The target is the head-to-tail stopper protein.

Target sequence: MLTNVSGKTEPLFTRDGRPGTDSYGEPTDRLEWDTDRVPLRRARLERGPSIVRELEGMTLAEDEAVLIVLRRWEPNPASVRVETDRDVWTLTSTPIVRVSLASGTHSVAKLKRLKVTS

Starting nanobody, numbered sequentially along its chain: QVQLQESGGGLVQAGGSLRLSCAASGSISGIFDAGWYRQAPGKQRELVAHSFFDGSTDYADSVKGRFTISRDNAKNTVYLQMNSLKPEDTAVYYCNAFLLLRGGGFGDYWGQGTQVTVSS

Predicted complex (target, then binder):
């Protein structure tokens, strides 16, 4: 299982976005992002340079990463951000849910860095 | 189109060795993880060995110490070195790979299988 062979991982969080409303109570096309972020448990983020170093021949840019969540996890990519203590990431597509004998049920997504924090 | 092709199976006497290969081809950026499975007639398919993206590996108890999974990421190829083969290892061996595609998505693929027969 992925967790049984995983090394040290950095803390991860999600932040949800919801449609805003105008002064008449009608939805707008802009998202309002939650003030608080929520821990994303049983997950690890592998940054592009780390993956390229481990998996020679794989092509990932410096501002790309792979997120692995050890459960079924299929958020709307437009309405969620994945955050670390130092950067904010967006999903490039809905995660792929896998069910395998080796790893059990897990979800894998490619991420793109939105911004650096701190 | 993406394909996995196994090779290296065959007939071998007990105590012998075989090396299986699984080559991934197509528009791929690389192998994220991969593994070998086997299925004997009338039995369920079982995991034999798995190679994770961080270089770590896992093995079925029945093959530990005898089988070694490895990969050559530059060639998009996964190997299974099978030593000290026993008649109980007789099965069709399948490669599975989770691939990062050049379009940026992932895909989960299986080979068609290669027969390994170990005679006593």
């Amino acid at each position: 299982m992925l967790t049984n062979v995983s090394g040290k991982t950095e803390p991860l969080f999600t932040r949800d976005g919801r449609p805003g409303t105008d002064s008449y109570g009608e939805p707008t096309d802009r998202l309002e992002w939650d003030t608080d972020r929520v821990p994303l448990r049983r997950a690890r983020l592998e940054r592009g340079p780390s993956i390229v170093r481990e998996l020679e021949g794989m092509t990932l840019a410096e501002d790309e990463a792979v997120l692995i969540v050890l459960r079924r996890w299929e958020p709307n990519p437009a309405s969620v951000r994945v955050e670390t203590d130092r950067d904010v990431w967006t999903l490039t597509s809905t995660p792929i849910v896998r069910v395998s004998l080796a790893s059990g049920t897990h979800s894998v997504a490619k991420l793109k860095r939105l911004k650096v924090t701190s | 189109q993406v394909q996995l092709q196994e090779s290296g199976g065959g007939l071998v006497q007990a105590g012998g060795s075989l090396r299986l290969s699984c080559a991934a081809s197509g528009s791929i950026s690389g192998i994220f993880d991969a593994g070998w499975y086997r299925q004997a007639p009338g039995k369920q398919r079982e995991l034999v060995a798995h190679s994770f993206f961080d270089g770590s590996t896992d093995y079925a108890d029945s093959v530990k110490g005898r089988f070694t999974i490895s990969r050559d990421n530059a060639k998009n190829t996964v190997y299974l070195q099978m030593n000290s083969l026993k008649p109980e290892d007789t099965a069709v061996y399948y490669c599975n790979a989770f691939l990062l595609l050049r379009g940026g998505g992932f895909g989960d693929y299986w080979g068609q299988g290669t027969q390994v027969t170990v005679s006593s």

Every structure and effect on binding here is a structure prediction model's presumably reasonable guess, and none has been measured.

Problem: The binder's Ser56, in CDR2, rests against the target's Val5, while Gly107, in CDR3, has no steady contact. What does Ser56Thr + Gly107Ser do?

Solution: This design outperforms the start in silico and becomes the reference, on which further mutations are made. Neither new residue touches the target steadily, though the binder's Phe106 gains contact with the target's Met58. The contacts offer little explanation, and neither mutation can be credited alone.

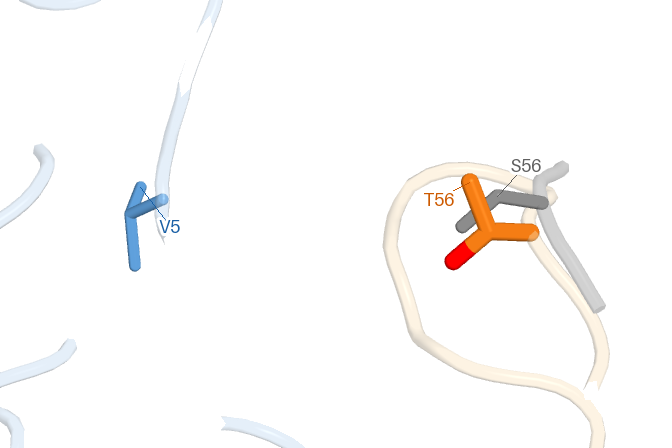
Ser56Thr is shown near the target's Val5, with the old side chain gray, the new one orange and target residues blue. Each close-up shows one of several predicted models, with close polar atoms joined by dashes; only those that persist from model to model count as bonds in the text.

Problem: The binder's Asp54, in CDR2, forms a salt bridge with the target's Arg44. How does Asp54Thr fare?

Solution: Computed binding drops sharply, so Asp54 stays. The model cannot place the variant reliably. Threonine is uncharged, and losing the attraction to arginine is the likely cause.

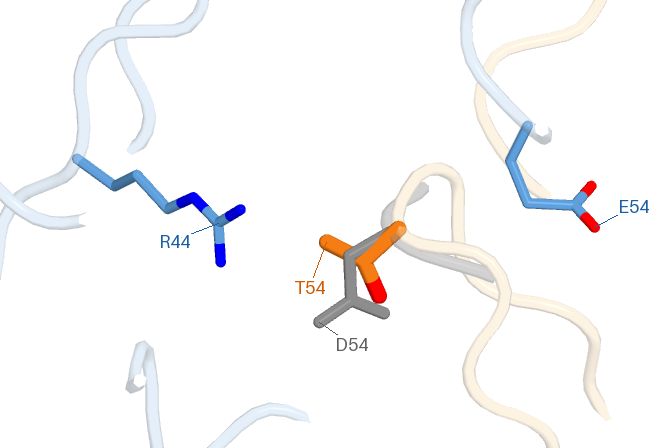
Asp54Thr is laid onto the earlier pose beside the target's Arg44 and Glu54.

Problem: The binder's Phe53, in CDR2, lies against the target's Leu2, Glu46 and Ile68. What follows from Phe53Tyr?

Solution: Computed binding goes up, and this design is the new reference. Tyr53 keeps those contacts, reaches the target's Leu55 and hydrogen-bonds to its Glu46. Tyrosine probably suits this mixed surface because its ring covers nonpolar side chains while its hydroxyl can pair with a carboxylate.

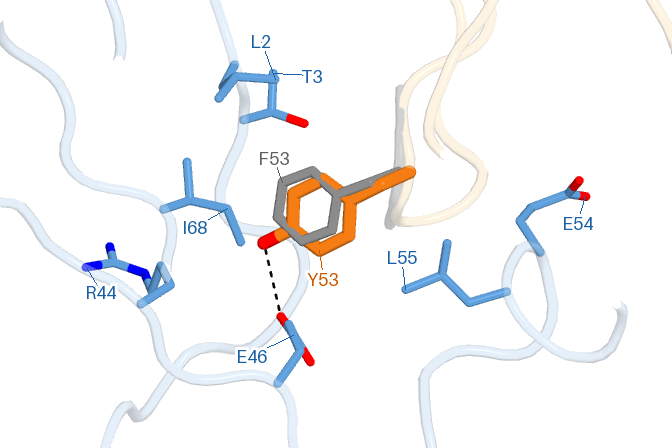
Phe53Tyr is shown with the target's Leu2, Glu46, Leu55 and Ile68.

Problem: The binder's Thr56 grazes the target's Val5, and Leu100, in CDR3, sits against the target's Met58. How does Thr56Arg + Leu100Gln compare with the reference?

Solution: It underperforms badly in silico and is dropped. No dependable arrangement of the complex emerges. Glutamine may be too polar for the methionine contact, or arginine too bulky at position 56; the pair does not separate these possibilities.

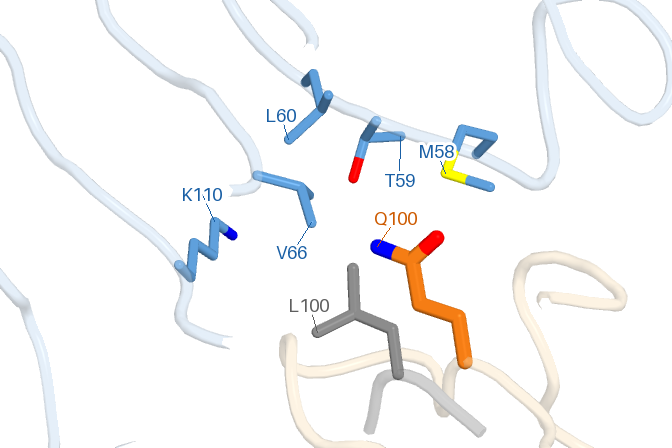
Leu100Gln is shown near the target's Met58, Leu60 and Val66.

Problem: The binder's Tyr53 touches the target's Leu2, Leu55 and Ile68 and hydrogen-bonds to its Glu46. What is the effect of Tyr53Asp?

Solution: Computed binding falls steeply, and Tyr53 is kept. The binder's placement becomes uncertain. Aspartate removes the ring and would bring a negative charge near the target's Glu46, both plausible penalties.

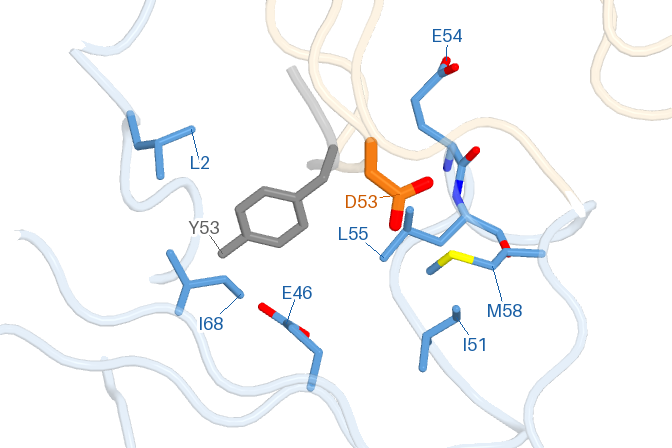
Tyr53Asp is overlaid on the earlier pose among the target's Leu2, Glu46, Leu55 and Ile68.

Problem: The binder's Leu100 makes a nonpolar contact with the target's Met58. What happens with Leu100Phe?

Solution: The design underperforms the reference by a wide margin in silico, so leucine remains. The model finds no trustworthy binding mode. Phenylalanine is also hydrophobic, which suggests that its larger, flat ring is the wrong shape for this space.

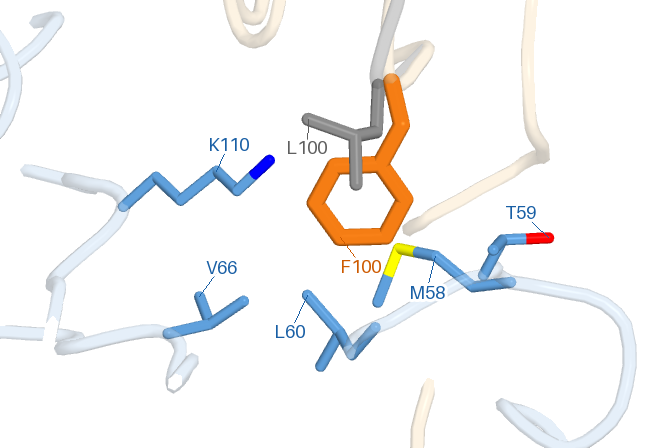
Leu100Phe is laid onto the earlier pose near the target's Met58, Leu60 and Val66.

Problem: The binder's Tyr53 spans the target's Leu2, Glu46, Leu55 and Ile68. How does Tyr53Ser fare?

Solution: Computed binding goes far down, and the reference stands. The complex is not predicted with confidence. Serine offers a hydroxyl but presumably lacks the ring's reach and surface. Since it is neutral, charge repulsion is probably not the whole story for aspartate either.

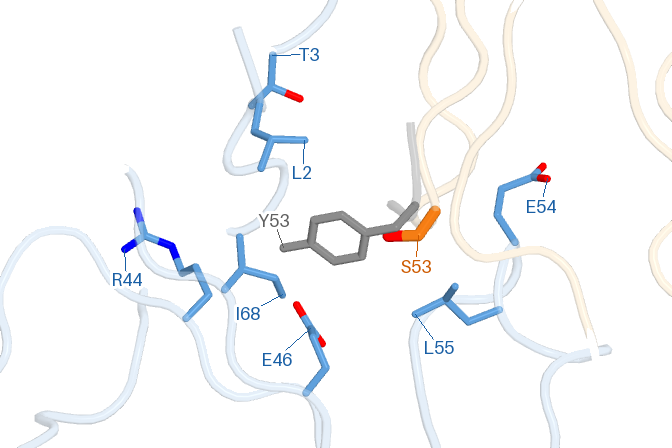
Tyr53Ser is overlaid on the earlier pose with the target's Leu2, Glu46, Leu55 and Ile68.

Problem: The binder's Phe98, in CDR3, presses against the target's Ile96, Arg98 and Val108. What does Phe98Leu do?

Solution: It outperforms the reference in silico and takes its place. Leu98 keeps the target's Ile96 and Arg98 but leaves Val108, and the binder shifts. Its Ser29 now hydrogen-bonds to the backbone of the target's Thr59, its Phe32 trades the target's Val66 for Leu55, and its Phe52 reaches the target's Val99. Framework residues Tyr37 and Leu47 leave the target's Leu101. The smaller side chain may let the loops settle more favorably.

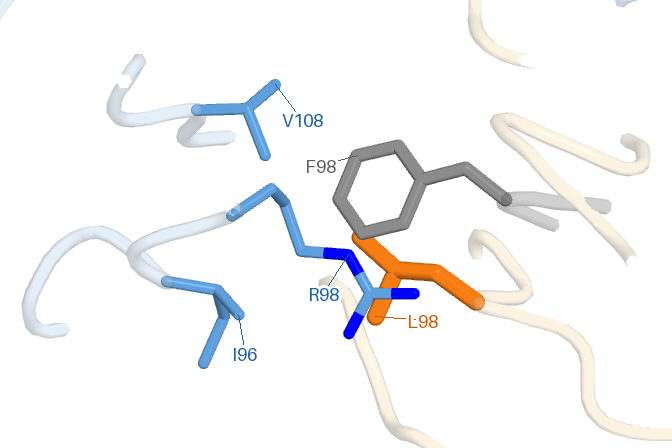
Phe98Leu is shown with the target's Ile96, Arg98 and Val108.

Problem: The binder's Phe32, in CDR1, nestles among the target's Leu55, Met58, Ile68, His106 and Val108. What comes of Phe32Tyr?

Solution: Computed binding is essentially unchanged, and the reference keeps Phe32. Tyr32 hydrogen-bonds to the target's His106 but gives up Met58 and Ile68, and the binder's Asp108 loses its salt bridge to the target's Arg98. The gain and the losses seem to cancel.

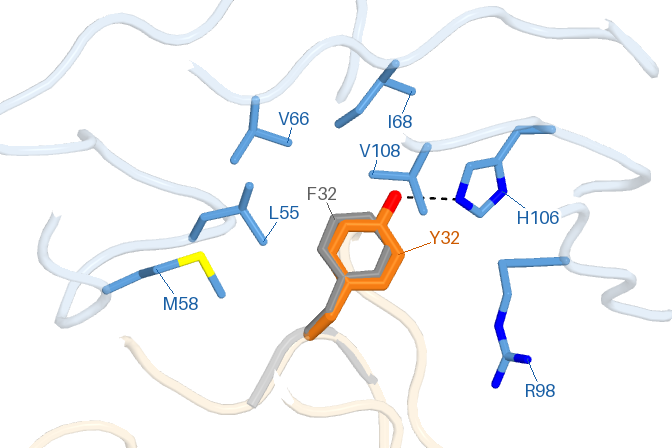
Phe32Tyr is shown among the target's Leu55, Met58, Ile68, His106 and Val108.

Problem: The binder's Gly30, in CDR1, just brushes the target's Met58. How does Gly30Ala compare?

Solution: Computed binding goes down, so glycine stays. Ala30 does rest on the target's Met58, but the binder moves. It gains contacts with the target's Val66, Ser100 and Leu101, while its Ser29, Phe52 and Tyr53 lose a backbone hydrogen bond to the target's Thr59 and contacts with Val99 and His106, respectively. Even a methyl group may prevent the close approach that glycine allows.

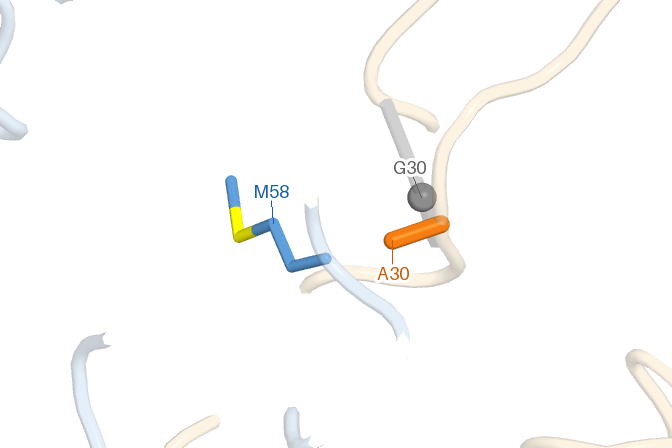
Gly30Ala is shown beside the target's Met58.

Problem: In the current reference, the binder's Tyr53 lies against the target's Ile68 and His106. What is the effect of Tyr53Thr?

Solution: This design greatly underperforms in silico and is set aside. Thr53 instead touches the target's Leu55 and hydrogen-bonds to the backbone of its Glu54. The binder's Asp54 ends up close to that glutamate, and its Phe52 and Asp58 lose the target's Val99 and Ser100. Losing the ring and bringing like charges together probably outweigh the new bond.

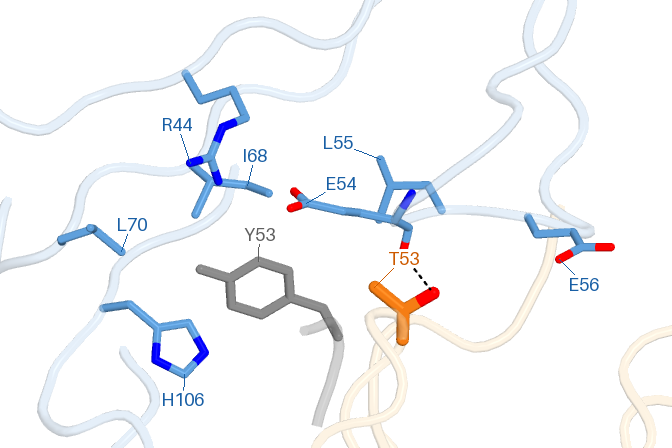
Tyr53Thr is shown with the target's Glu54, Leu55, Ile68 and His106.

Problem: The binder's Phe32 covers the patch around the target's Leu55 and Val108, and its Leu98 meets the target's Ile96 and Arg98. What happens with Phe32Leu + Leu98Gln?

Solution: A large fall in computed binding leaves the reference in place. The model settles on no reliable complex. One mutation shrinks a nonpolar contact and the other makes one polar, so either or both could be responsible.

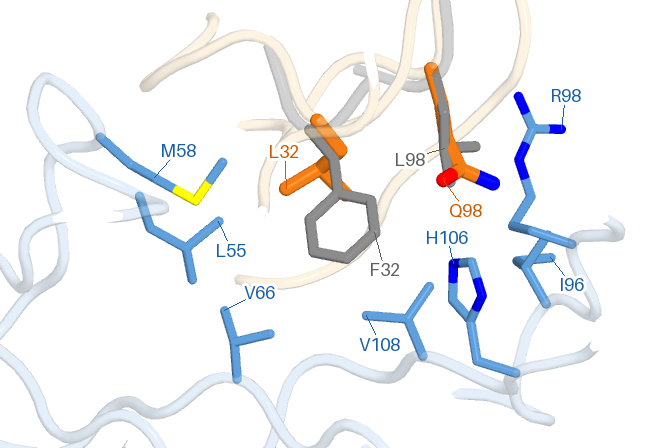
Phe32Leu + Leu98Gln is laid onto the earlier pose near the target's Leu55, Ile96, Arg98 and Val108.

Problem: The binder's Asp33, in CDR1, forms a salt bridge with the target's Arg98. How does Asp33Leu fare?

Solution: Computed binding plunges, and Asp33 is retained. Where the variant would sit is unclear. Leucine has a similar shape but no charge, which points to the salt bridge as the important feature.

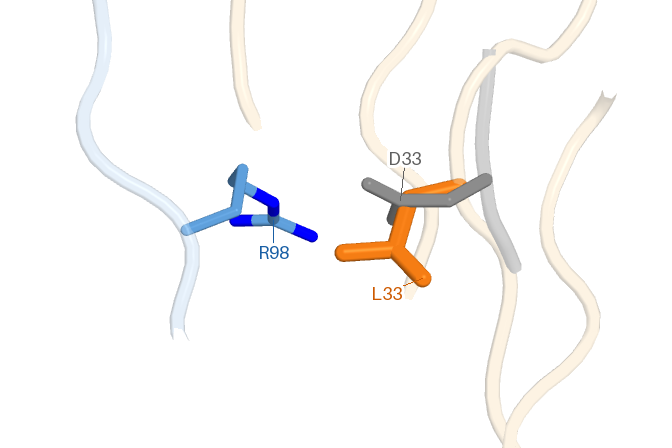
Asp33Leu is overlaid on the earlier pose beside the target's Arg98.

Problem: The binder's Arg102, in CDR3, hydrogen-bonds to the target's Thr59. What does Arg102Lys do?

Solution: The two designs are about level in silico, so arginine stays. Lys102 lacks the bond to the target's Thr59 but makes a backbone hydrogen bond with its Lys110. The charge is conserved, and one polar contact apparently substitutes for another.

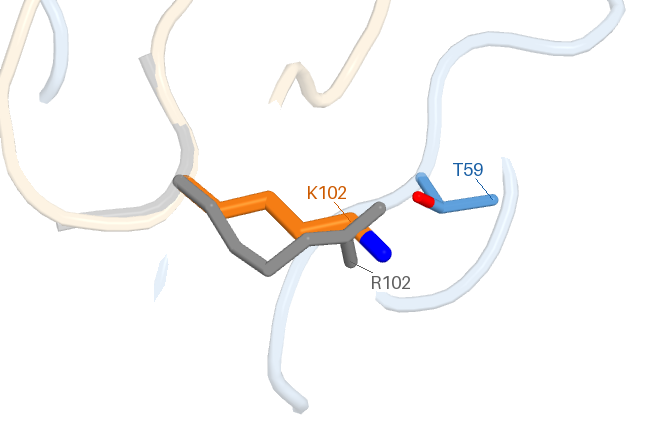
Arg102Lys is shown near the target's Thr59.

Problem: The binder's Phe32 contacts the target's Leu55, Met58, Ile68, His106 and Val108, and its Phe52, in CDR2, rests on the target's Val99 and Ser100. What follows from Phe32His + Phe52Ile?

Solution: The pair heavily underperforms in silico and is not kept. His32 hydrogen-bonds to the target's His106 and retains Val108 but loses the rest, while Ile52 only skims the target's Ser100 and Ser103. Reduced nonpolar coverage is the likely cost, though its division between the mutations is unknown.

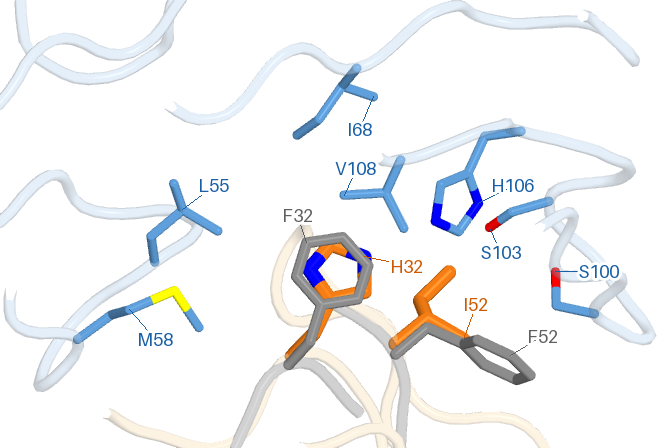
Phe32His + Phe52Ile is shown with the target's Leu55, Ser100, Ser103, His106 and Val108.

Problem: The binder's Leu100 now sits against the target's Met58 and Lys110. How does Leu100Met compare?

Solution: Computed binding goes down markedly, and leucine is kept. Met100 still touches the target's Met58 but not Lys110, while the binder's Tyr53 gains the target's Leu55. These modest changes hardly explain so large a drop. Taken with the phenylalanine result, it suggests that leucine's compact, branched shape matters.

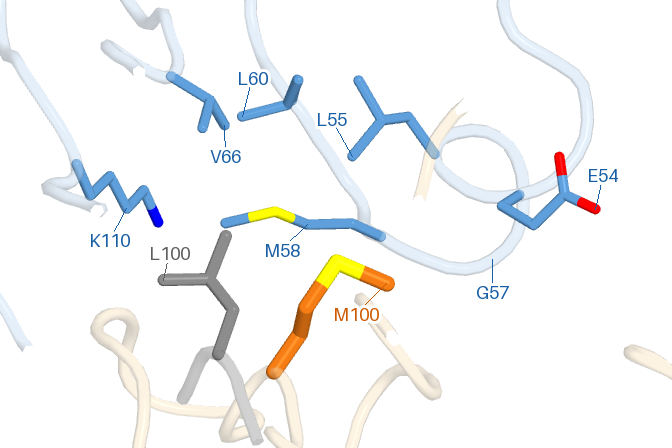
Leu100Met is shown near the target's Met58, Val66 and Lys110.

Problem: With Leu98 in the binder, Tyr53 contacts the target's Ile68 and His106. What does Tyr53Ser do in this setting?

Solution: It again underperforms severely in silico, leaving the reference unchanged. No convincing placement is found. Although the neighbors of position 53 have changed, the site still appears to need a large ring.

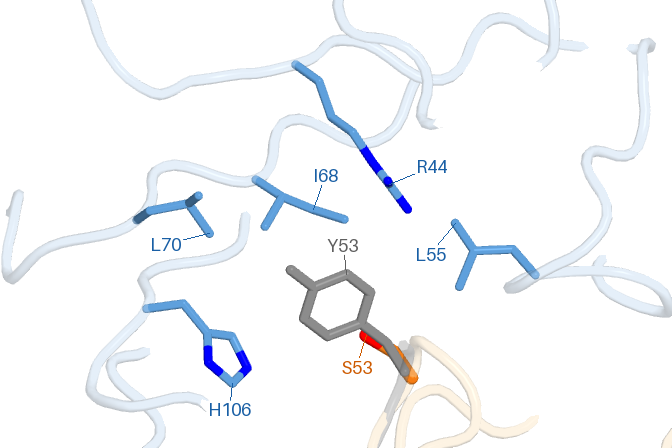
Tyr53Ser is laid onto the earlier pose near the target's Leu55, Ile68 and His106.

Problem: The binder's Asp33 pairs with the target's Arg98, and its Phe106, in CDR3, lies across the target's Val66, Val108, Ala109 and Lys110. What comes of Asp33Trp + Phe106Leu?

Solution: Computed binding goes down a long way, and neither mutation is kept. Trp33 touches the target's Arg98, His106 and Val108 but cannot form a salt bridge, and Leu106 no longer reaches the target's Val66. The binder's Phe52 and Tyr53 also lose contacts. The missing charge is a likely contributor, as with Asp33Leu, but the effect of Phe106Leu is not isolated.

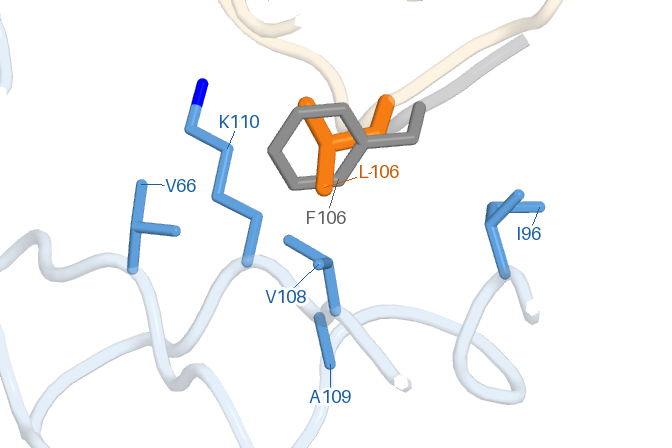
Phe106Leu is shown with the target's Val66, Val108, Ala109 and Lys110.

The best design overall carries Ser56Thr + Gly107Ser + Phe53Tyr + Phe98Leu. It far outperforms the start in silico, and its interface is predicted with confidence.

Final sequence: QVQLQESGGGLVQAGGSLRLSCAASGSISGIFDAGWYRQAPGKQRELVAHSFYDGTTDYADSVKGRFTISRDNAKNTVYLQMNSLKPEDTAVYYCNALLLLRGGGFSDYWGQGTQVTVSS

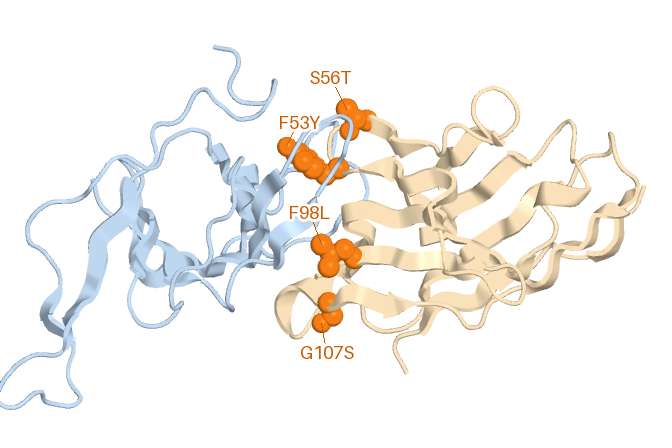
The whole final complex is shown with the target pale blue, the binder pale orange and the side chains that differ from the start as orange spheres.

The predictions favor a binder that covers this target's nonpolar patches with well-fitted side chains. Binder position 32 suits phenylalanine, with tyrosine about equal, against the patch around the target's Leu55, His106 and Val108. Position 53 needs an aromatic ring, with tyrosine preferred, which ends up against the target's Ile68 and His106. Leucine is favored over phenylalanine at binder position 98, beside the target's Ile96 and Arg98, and over both phenylalanine and methionine at position 100, beside the target's Met58 and Lys110. The binder's Phe52 and Phe106 add coverage, though neither is tested alone.

The predictions also favor acidic partners for the target's arginines. The binder's Asp33 and Asp108 both pair with the target's Arg98. Its Asp54 matters in the earlier pose, where it meets the target's Arg44, although that bridge is not among the final contacts. Hydrogen bonds run from the binder's Ser29 to the target's Thr59, from its Asp58 to the backbone of the target's Leu101 and Ala102, and from the CDR3 backbone to the target's Lys110. Binder position 102 accepts arginine or lysine.

In these models, the changes to avoid in the binder are removing the charge at 33 or 54, putting a small polar residue at 53, enlarging Gly30, and assuming that any hydrophobic side chain can replace Leu100.